Mutating a nanobody against a Streptomyces DUF4365 protein

The target is a DUF4365 domain-containing protein from Streptomyces.

Target sequence: MMEQLQEGYVSSVAASAGCSAEVIGKDTFGVDVQFIRPAATHLGQEGLLFAQLKCTTQVVPDRSTKSFQYRFSKREYFEGLAASRSYPKKILIVMTVPYEQLGWTEVVNGGLLVKRECYWAHLEGQTSKLVKPVIDVPTENIFDANALIKIMERQDRGELLDG

Starting nanobody, numbered sequentially: QVQLQESGGGLVQAGGSLRLSCAASGSISSFFLVGWYRQAPGKQRELVAHSTSTGTLFYADSVKGRFTISRDNAKNTVYLQMNSLKPEDTAVYYCNAMRSIPGRGIAEYWGQGTQVTVSS

Computed backbone of the complex, before any changes:
Amino acid sequence: MMEQLQEGYVSSVAASAGCSAEVIGKDTFGVDVQFIRPAATHLGQEGLLFAQLKCTTQVVPDRSTKSFQYRFSKREYFEGLAASRSYPKKILIVMTVPYEQLGWTEVVNGGLLVKRECYWAHLEGQTSKLVKPVIDVPTENIFDANALIKIMERQDRGELLDG
Amino acid sequence: QVQLQESGGGLVQAGGSLRLSCAASGSISSFFLVGWYRQAPGKQRELVAHSTSTGTLFYADSVKGRFTISRDNAKNTVYLQMNSLKPEDTAVYYCNAMRSIPGRGIAEYWGQGTQVTVSS
């Protein structure tokens, strides 16, 4: 059910960024998504971006730290995100979900609050000797519509995604 | 294990046309993304075109309006129709396909390539 919550978050963010989000596969370890920026929009040229979606209840990031750690349960997912690829790029999106399921959403004046925000990381070129790799997710990398737009624009220009 | 085999390359005069084919050993409907790349001698491999499973198409600026990617799911084949060919289009053309595999994530497959040579 955590994956369903994250899919809703990511789909809503994608819509706000002028993109579609398509689930291209899922299993017990996560969800593969592609973001599509159509050429017919006013936001730019046609674009594609891959994402691996992961949820955790084990971490509550706070603003006083620069990053939090995420551990992959299977090395293959880390290797796929770390592998070099010119286009489309792949990013990791981690949602830090509250332990209590009823608290996952709240209706407030003027909207639906989905708890908690997703964070993103670009792992290309990273290495790990661990069977279950651990990576740092920057707390400044909040996954919102602006982030998705900027990531795809940097990809368009052949720039580092988080530089 | 999926294998991709390109065909249809060859020598053509500038302004001519070629149609490349990429036959898959498995069902192409299982791929969320298929595409074509090319590599000229001494250059990096570059994207030419992609097609998503939902029909969104992407073309490199250098080929827009001249090239068309398509799928034939019944024949398990991806095509690249190349019109108004220029000497700059001379390269080895590679078929590419991707699908999601449970427990592994996104898997990527490449063909061996087919040579396209455009004479002036």
């Amino acid at each position: 059910m955590m994956e369903q919550l994250q899919e809703g978050y990511v789909s809503s963010v994608a819509a706000s960024a002028g993109c579609s989000a398509e689930v291209i596969g899922k299993d017990t370890f996560g969800v593969d998504v592609q973001f599509i920026r159509p050429a017919a929009t006013h936001l730019g040229q046609e674009g594609l971006l891959f994402a691996q979606l992961k949820c955790t209840t084990q971490v509550v990031p706070d603003r006083s730290t620069k990053s939090f750690q995420y551990r992959f349960s299977k090395r293959e997912y880390f290797e796929g995100l770390a592998a070099s690829r010119s286009y489309p790029k792949k990013i990791l999106i981690v949602m830090t979900v509250p332990y209590e399921q009823l608290g996952w959403t709240e209706v407030v004046n003027g909207g639906l609050l989905v708890k908690r925000e997703c964070y993103w990381a670009h792992l290309e070129g990273q290495t790990s000797k661990l069977v279950k790799p651990v990576i740092d997710v920057p707390t400044e990398n909040i996954f919102d519509a602006n982030a998705l737009i900027k990531i795809m624009e940097r990809q368009d220009r052949g720039e580092l995604l988080d530089g | 294990q999926v294998q991709l085999q390109e065909s249809g390359g060859g020598l053509v005069q500038a302004g001519g046309s070629l149609r490349l084919s990429c036959a898959a050993s498995g069902s192409i409907s299982s791929f969320f993304l298929v595409g074509w790349y090319r590599q000229a001698p001494g250059k990096q491999r570059e994207l030419v075109a992609h097609s998503t499973s939902t029909g969104t198409l992407f073309y490199a600026d250098s080929v827009k309006g001249r090239f068309t990617i398509s799928r034939d799911n019944a024949k398990n084949t991806v095509y690249l129709q190349m019109n108004s060919l220029k000497p700059e289009d001379t390269a080895v053309y590679y078929c590419n396909a991707m699908r999601s595999i449970p427990g592994r994530g996104i898997a990527e497959y490449w063909g061996q390539g087919t040579q396209v040579t455009v004479s002036s």

All structures and outcomes here are computed predictions, untested by experiment.

1. Q: In the binder's CDR2, His50 rests against target Leu48, Tyr87 and Pro88, while Thr52 grazes target Gln34 and Ile36. What do p.His50Arg and p.Thr52Lys do together?

A: They greatly underperform the starting design in silico, so it remains the parent sequence. No reliable pose emerges. Two long, positive side chains may suit this largely hydrophobic patch poorly, though neither mutation is isolated.

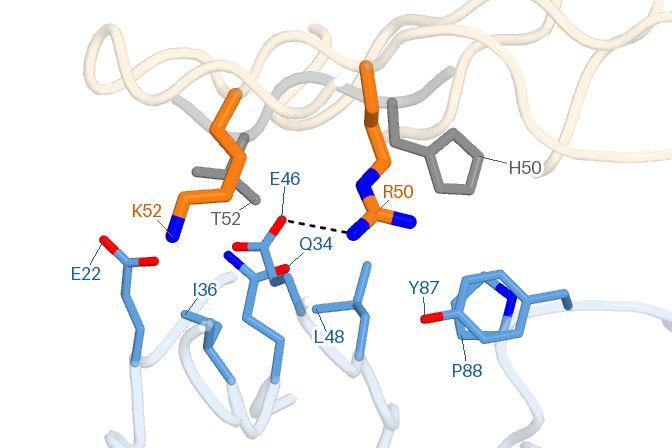
Mutations p.His50Arg and p.Thr52Lys, with old side chains gray, new ones orange, and target residues including Ile36, Leu48 and Tyr87 blue. Here and below, any dashes link polar atoms that lie close in one sampled model; the text follows the consensus of the predictions, so the two can differ.

2. Q: CDR2 Leu57 only brushes target Glu46. What follows from p.Leu57Tyr?

A: Predicted affinity is about the same, and the mutation is not kept. Tyrosine also scarcely reaches Glu46, suggesting that this position contributes little.

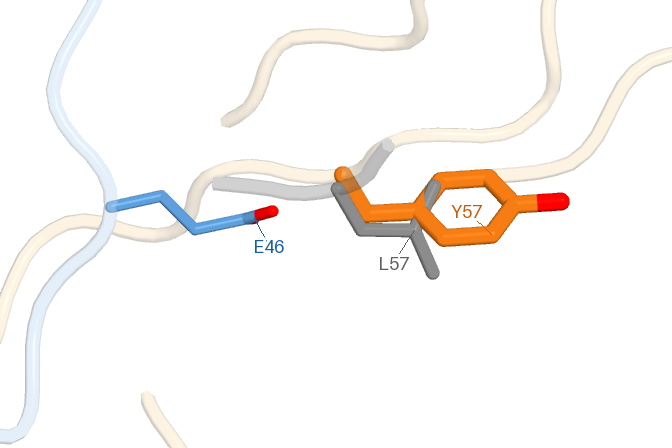
Mutation p.Leu57Tyr beside target Glu46.

3. Q: CDR2 Phe58 lies against target loop residues Glu46 and Gly47. How does p.Phe58Lys fare?

A: It is expected to enhance affinity and joins the parent sequence. Lysine hydrogen-bonds to the Glu46 backbone and leans on target Tyr87, probably helped by having a polar tip on a long, flexible stem. Elsewhere, binder Asn96 gains a hydrogen bond to target Arg85 and binder Ser100 settles against target Asp32, while binder Ile106 leaves target Lys90.

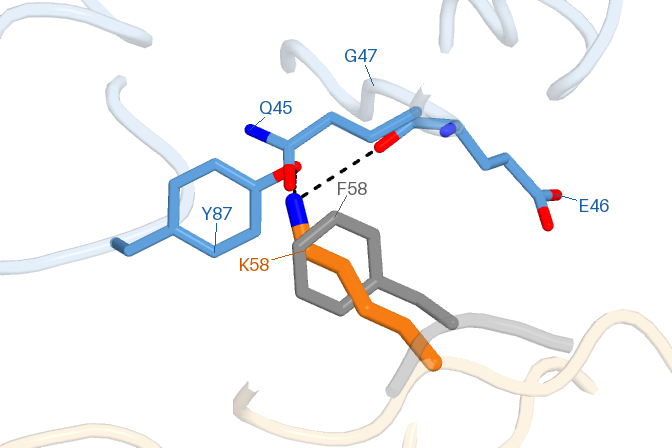
Mutation p.Phe58Lys with target Gln45, Glu46, Gly47 and Tyr87.

4. Q: In CDR3, Pro102 grazes target Asp27, and Gly105 skims target Asp32, Gln52 and Tyr77. What happens with p.Pro102Ser plus p.Gly105Ser?

A: The pair brings a large predicted loss and is dropped. The binder cannot be placed confidently. Either mutation could alter the loop's shape, since proline restricts a backbone and glycine permits unusual turns.

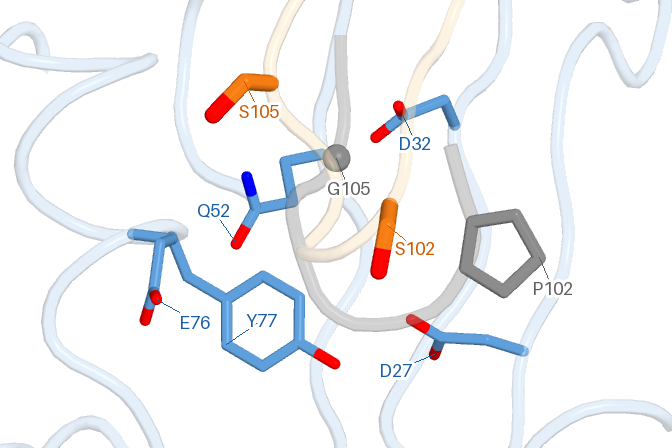
Mutations p.Pro102Ser and p.Gly105Ser near target Asp27, Asp32 and Tyr77.

5. Q: CDR3 Ser100 sits against target strand residue Asp32 and hydrogen-bonds to it. What does p.Ser100Tyr change?

A: The variant roughly matches the parent sequence in silico and is not adopted. Tyrosine covers target Ile24, Gly25, Lys26 and Asp32 and hydrogen-bonds to Asp27, while the binder's Gly103 backbone bonds to target Lys74. However, binder Tyr37, Asn96 and Met98 lose contacts with target Arg85, which may cancel the gains.

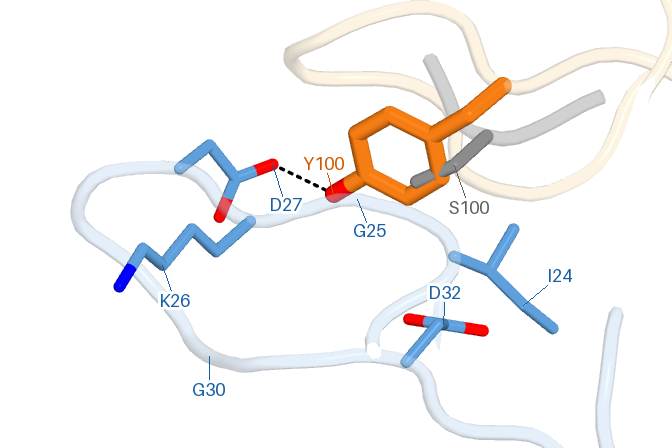
Mutation p.Ser100Tyr with target Ile24, Gly25, Lys26, Asp27 and Asp32.

6. Q: CDR3 Gly105 makes only faint contact with target Asp32, Gln52 and Tyr77. What is the effect of p.Gly105Pro?

A: It is expected to reduce affinity, so glycine stays. Proline meets target helix residues Glu76 and Tyr77, but binder Tyr37 and Asn96 lose their hydrogen bonds to target Arg85, as does binder Ser100 to target Asp32. A stiffer loop may pull these partners out of alignment.

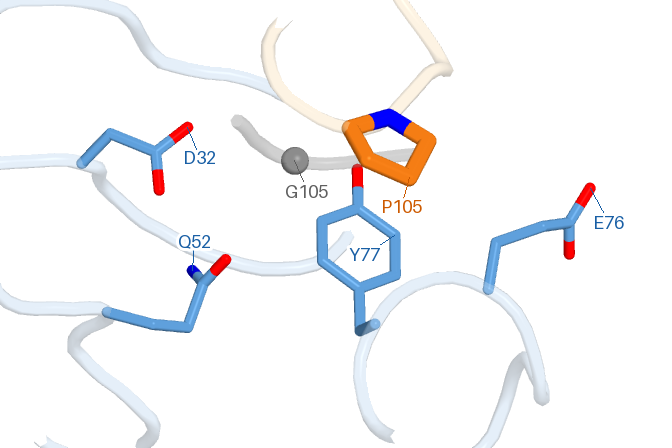
Mutation p.Gly105Pro with target Asp32, Gln52, Glu76 and Tyr77.

7. Q: Binder Thr52 now brushes target Gln34 and Leu48, and binder Ser100 hydrogen-bonds to target Asp32. How do p.Thr52Lys and p.Ser100His perform?

A: They underperform by a wide margin in silico, and neither is kept. There is no trustworthy pose. Step 1 also included p.Thr52Lys, which casts suspicion on the lysine without proving it responsible.

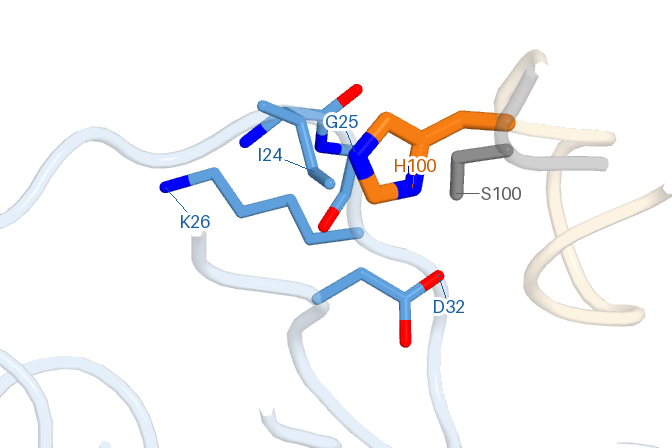
Mutation p.Ser100His laid onto the parent's pose, near target Ile24, Gly25, Lys26 and Asp32.

8. Q: CDR1 Phe32 contacts target strand residues Ile24 and Phe50, while CDR2 Lys58 engages the target's Glu46 backbone and Tyr87. What comes of p.Phe32Arg with p.Lys58Thr?

A: A large predicted loss leaves the parent sequence unchanged. No dependable complex is modelled. Arginine may bring unwelcome charge to a hydrophobic surface, and threonine may lack lysine's reach, but their effects cannot be separated.

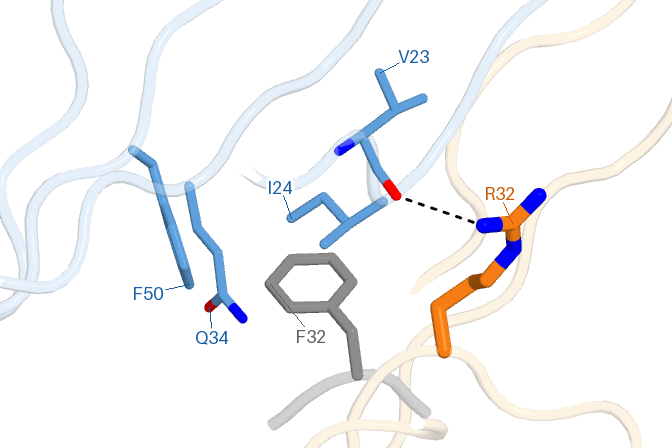
Mutation p.Phe32Arg with target Val23, Ile24, Gln34 and Phe50.

9. Q: In CDR2, Thr54 lightly touches target Glu22, and Lys58 spans target Glu46 and Tyr87. What about p.Thr54Ser with p.Lys58Tyr?

A: The pair is expected to reduce affinity sharply and is discarded. Its pose is uncertain. Returning to an aromatic ring at position 58 may undo the gain of step 3, although the serine could also contribute.

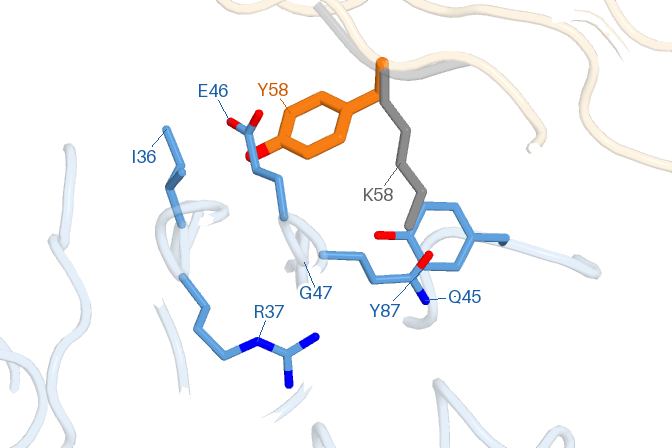
Mutation p.Lys58Tyr laid onto the parent's pose, near target Gln45, Glu46, Gly47 and Tyr87.

10. Q: Binder Ser100 still touches and hydrogen-bonds to target Asp32. What does p.Ser100Gln do alone?

A: It falls far below the parent sequence in silico, so serine remains. No convincing pose is available to explain why. Glutamine may fail to reproduce serine's bond, but size alone cannot be the reason, since the larger tyrosine is tolerated.

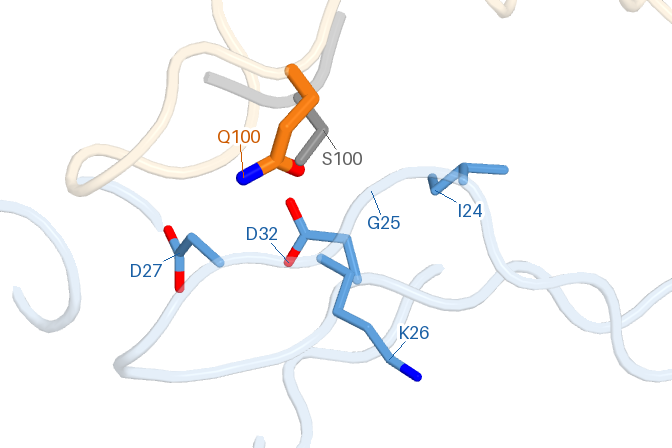
Mutation p.Ser100Gln near target Ile24, Asp27 and Asp32.

11. Q: CDR3 Pro102 just reaches target Asp27. How does p.Pro102Ser fare by itself?

A: It yields a predicted gain and enters the parent sequence. Serine touches Asp27 just as lightly, so the contacts do not explain the result. The loss in step 4 now seems attributable to p.Gly105Ser or to the combination.

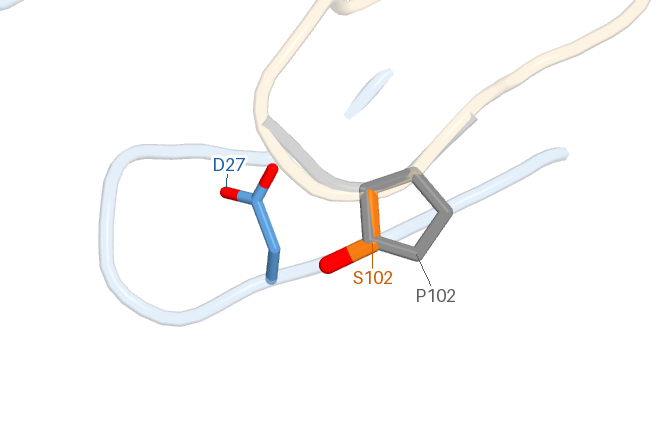
Mutation p.Pro102Ser beside target Asp27.

12. Q: In this parent sequence, binder Lys58 rests on target Tyr87 without its earlier hydrogen bond. What results from p.Lys58Met?

A: The predicted loss is large, and lysine is retained. The pose shifts, with methionine lying against target Glu46. Binder Leu33, Thr54 and Tyr59 gain contacts, but binder His50 leaves target Tyr87 and Pro88, and binder Tyr37 loses its bond to target Arg85. Lysine's charged tip may help preserve the binder's seating on that target loop.

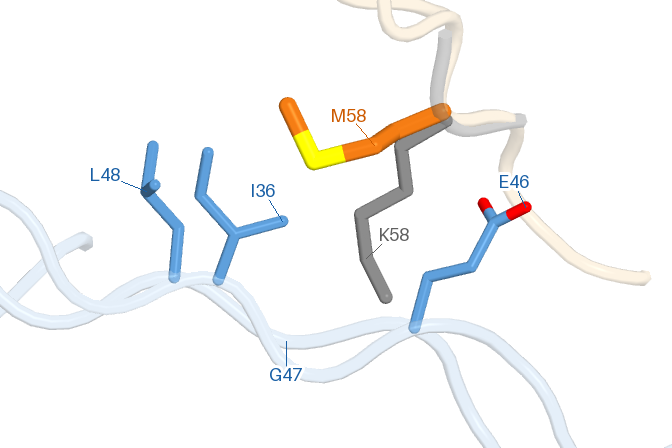
Mutation p.Lys58Met, with the old binder laid onto the new pose, near target Ile36, Glu46, Gly47 and Leu48.

13. Q: CDR3 Ile106 presses against target Asp32 and Phe50, and its backbone hydrogen-bonds to Asp32. What does p.Ile106Ser do?

A: It is expected to reduce affinity greatly and is set aside. The binder finds no reliable placement. Small, polar serine probably cannot cover Phe50 as a hydrophobic side chain can.

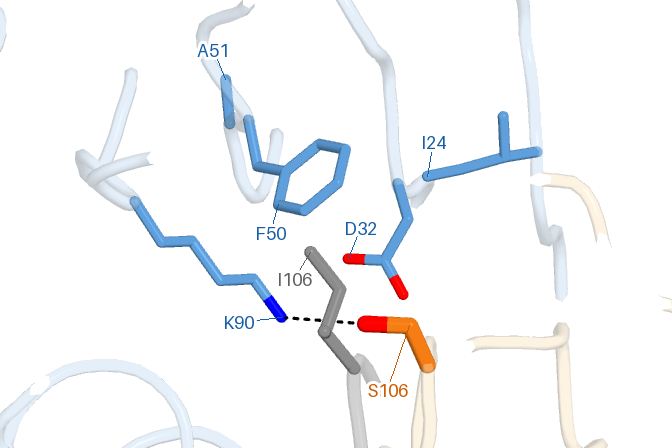
Mutation p.Ile106Ser near target Asp32, Phe50 and Lys90.

14. Q: The backbone of CDR3 Gly103 hydrogen-bonds to target Asp27. How does p.Gly103Asp compare?

A: It underperforms heavily in silico, so glycine stays. Without a credible pose the cause is uncertain, but the new carboxylate may repel Asp27 or strain the turn.

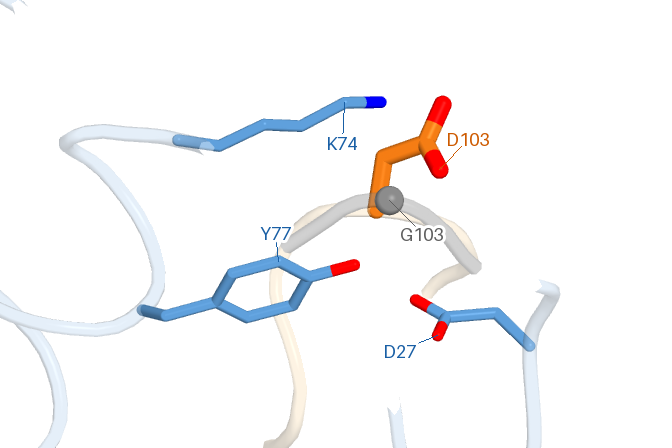
Mutation p.Gly103Asp with target Asp27, Lys74 and Tyr77.

15. Q: CDR2 Thr56 grazes target Glu46, while CDR3 Ile106 contacts target Asp32 and Phe50. What follows from p.Thr56Ile with p.Ile106Leu?

A: Together they outperform the parent sequence in silico, and both are kept. Binder Ile56 nestles against target Ile36 and Glu46. Binder Leu106 meets target Asp32 and Lys90, giving up the Phe50 contact and backbone bond. Added hydrophobic packing may explain the gain, though neither mutation earns sole credit. Position 106 appears to need nonpolar bulk more than Phe50 contact specifically.

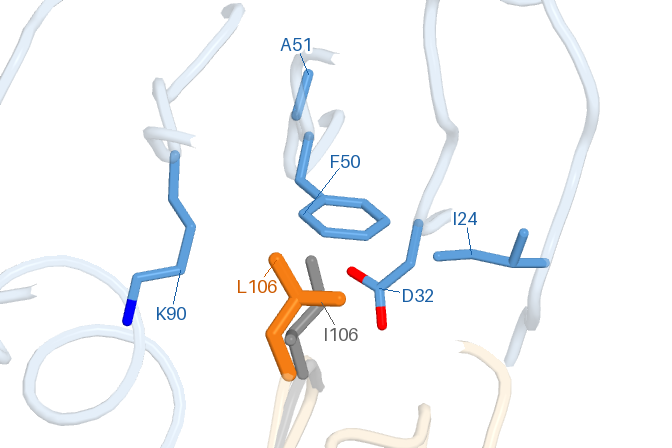
Mutation p.Ile106Leu near target Asp32, Phe50 and Lys90.

The best design carries p.Thr56Ile, p.Phe58Lys, p.Pro102Ser and p.Ile106Leu. It far outperforms the start in silico, and its interface is predicted with moderate confidence.

Final sequence: QVQLQESGGGLVQAGGSLRLSCAASGSISSFFLVGWYRQAPGKQRELVAHSTSTGILKYADSVKGRFTISRDNAKNTVYLQMNSLKPEDTAVYYCNAMRSISGRGLAEYWGQGTQVTVSS

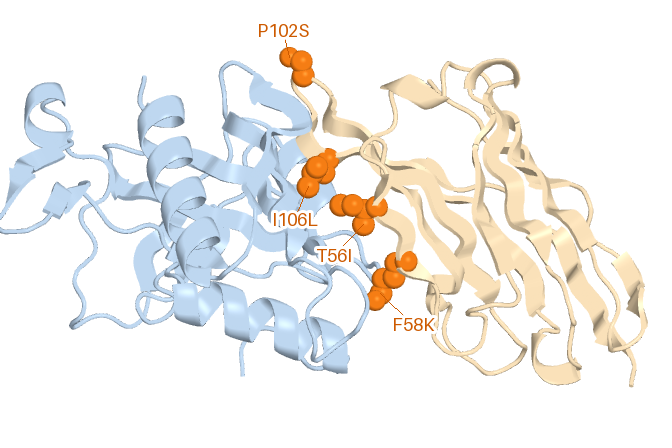
The final complex, with the target pale blue, the binder pale orange and the mutated side chains as orange spheres.

The predictions favor a binder that holds the target loop containing Arg85, Tyr87 and Pro88. Binder Tyr37, Asn96 and Glu108 give Arg85 polar partners, while binder Leu47, His50 and Lys58 lie against Tyr87. On the target's strands, hydrophobic binder Phe32, Leu33 and Met98 cover Phe50, and small binder Ser100 and Gly103 hydrogen-bond to target Asp32 and Asp27, respectively.

In the binder, the predictions also favor lysine at 58, serine at 102, glycine at 105, and isoleucine at 56 paired with leucine at 106. They disfavor methionine at 58, glutamine at 100, aspartate at 103, proline at 105 and serine at 106, and less certainly positive charge at 32, 50 or 52. New contacts bring no predicted gain here when they cost hydrogen bonds to target Arg85.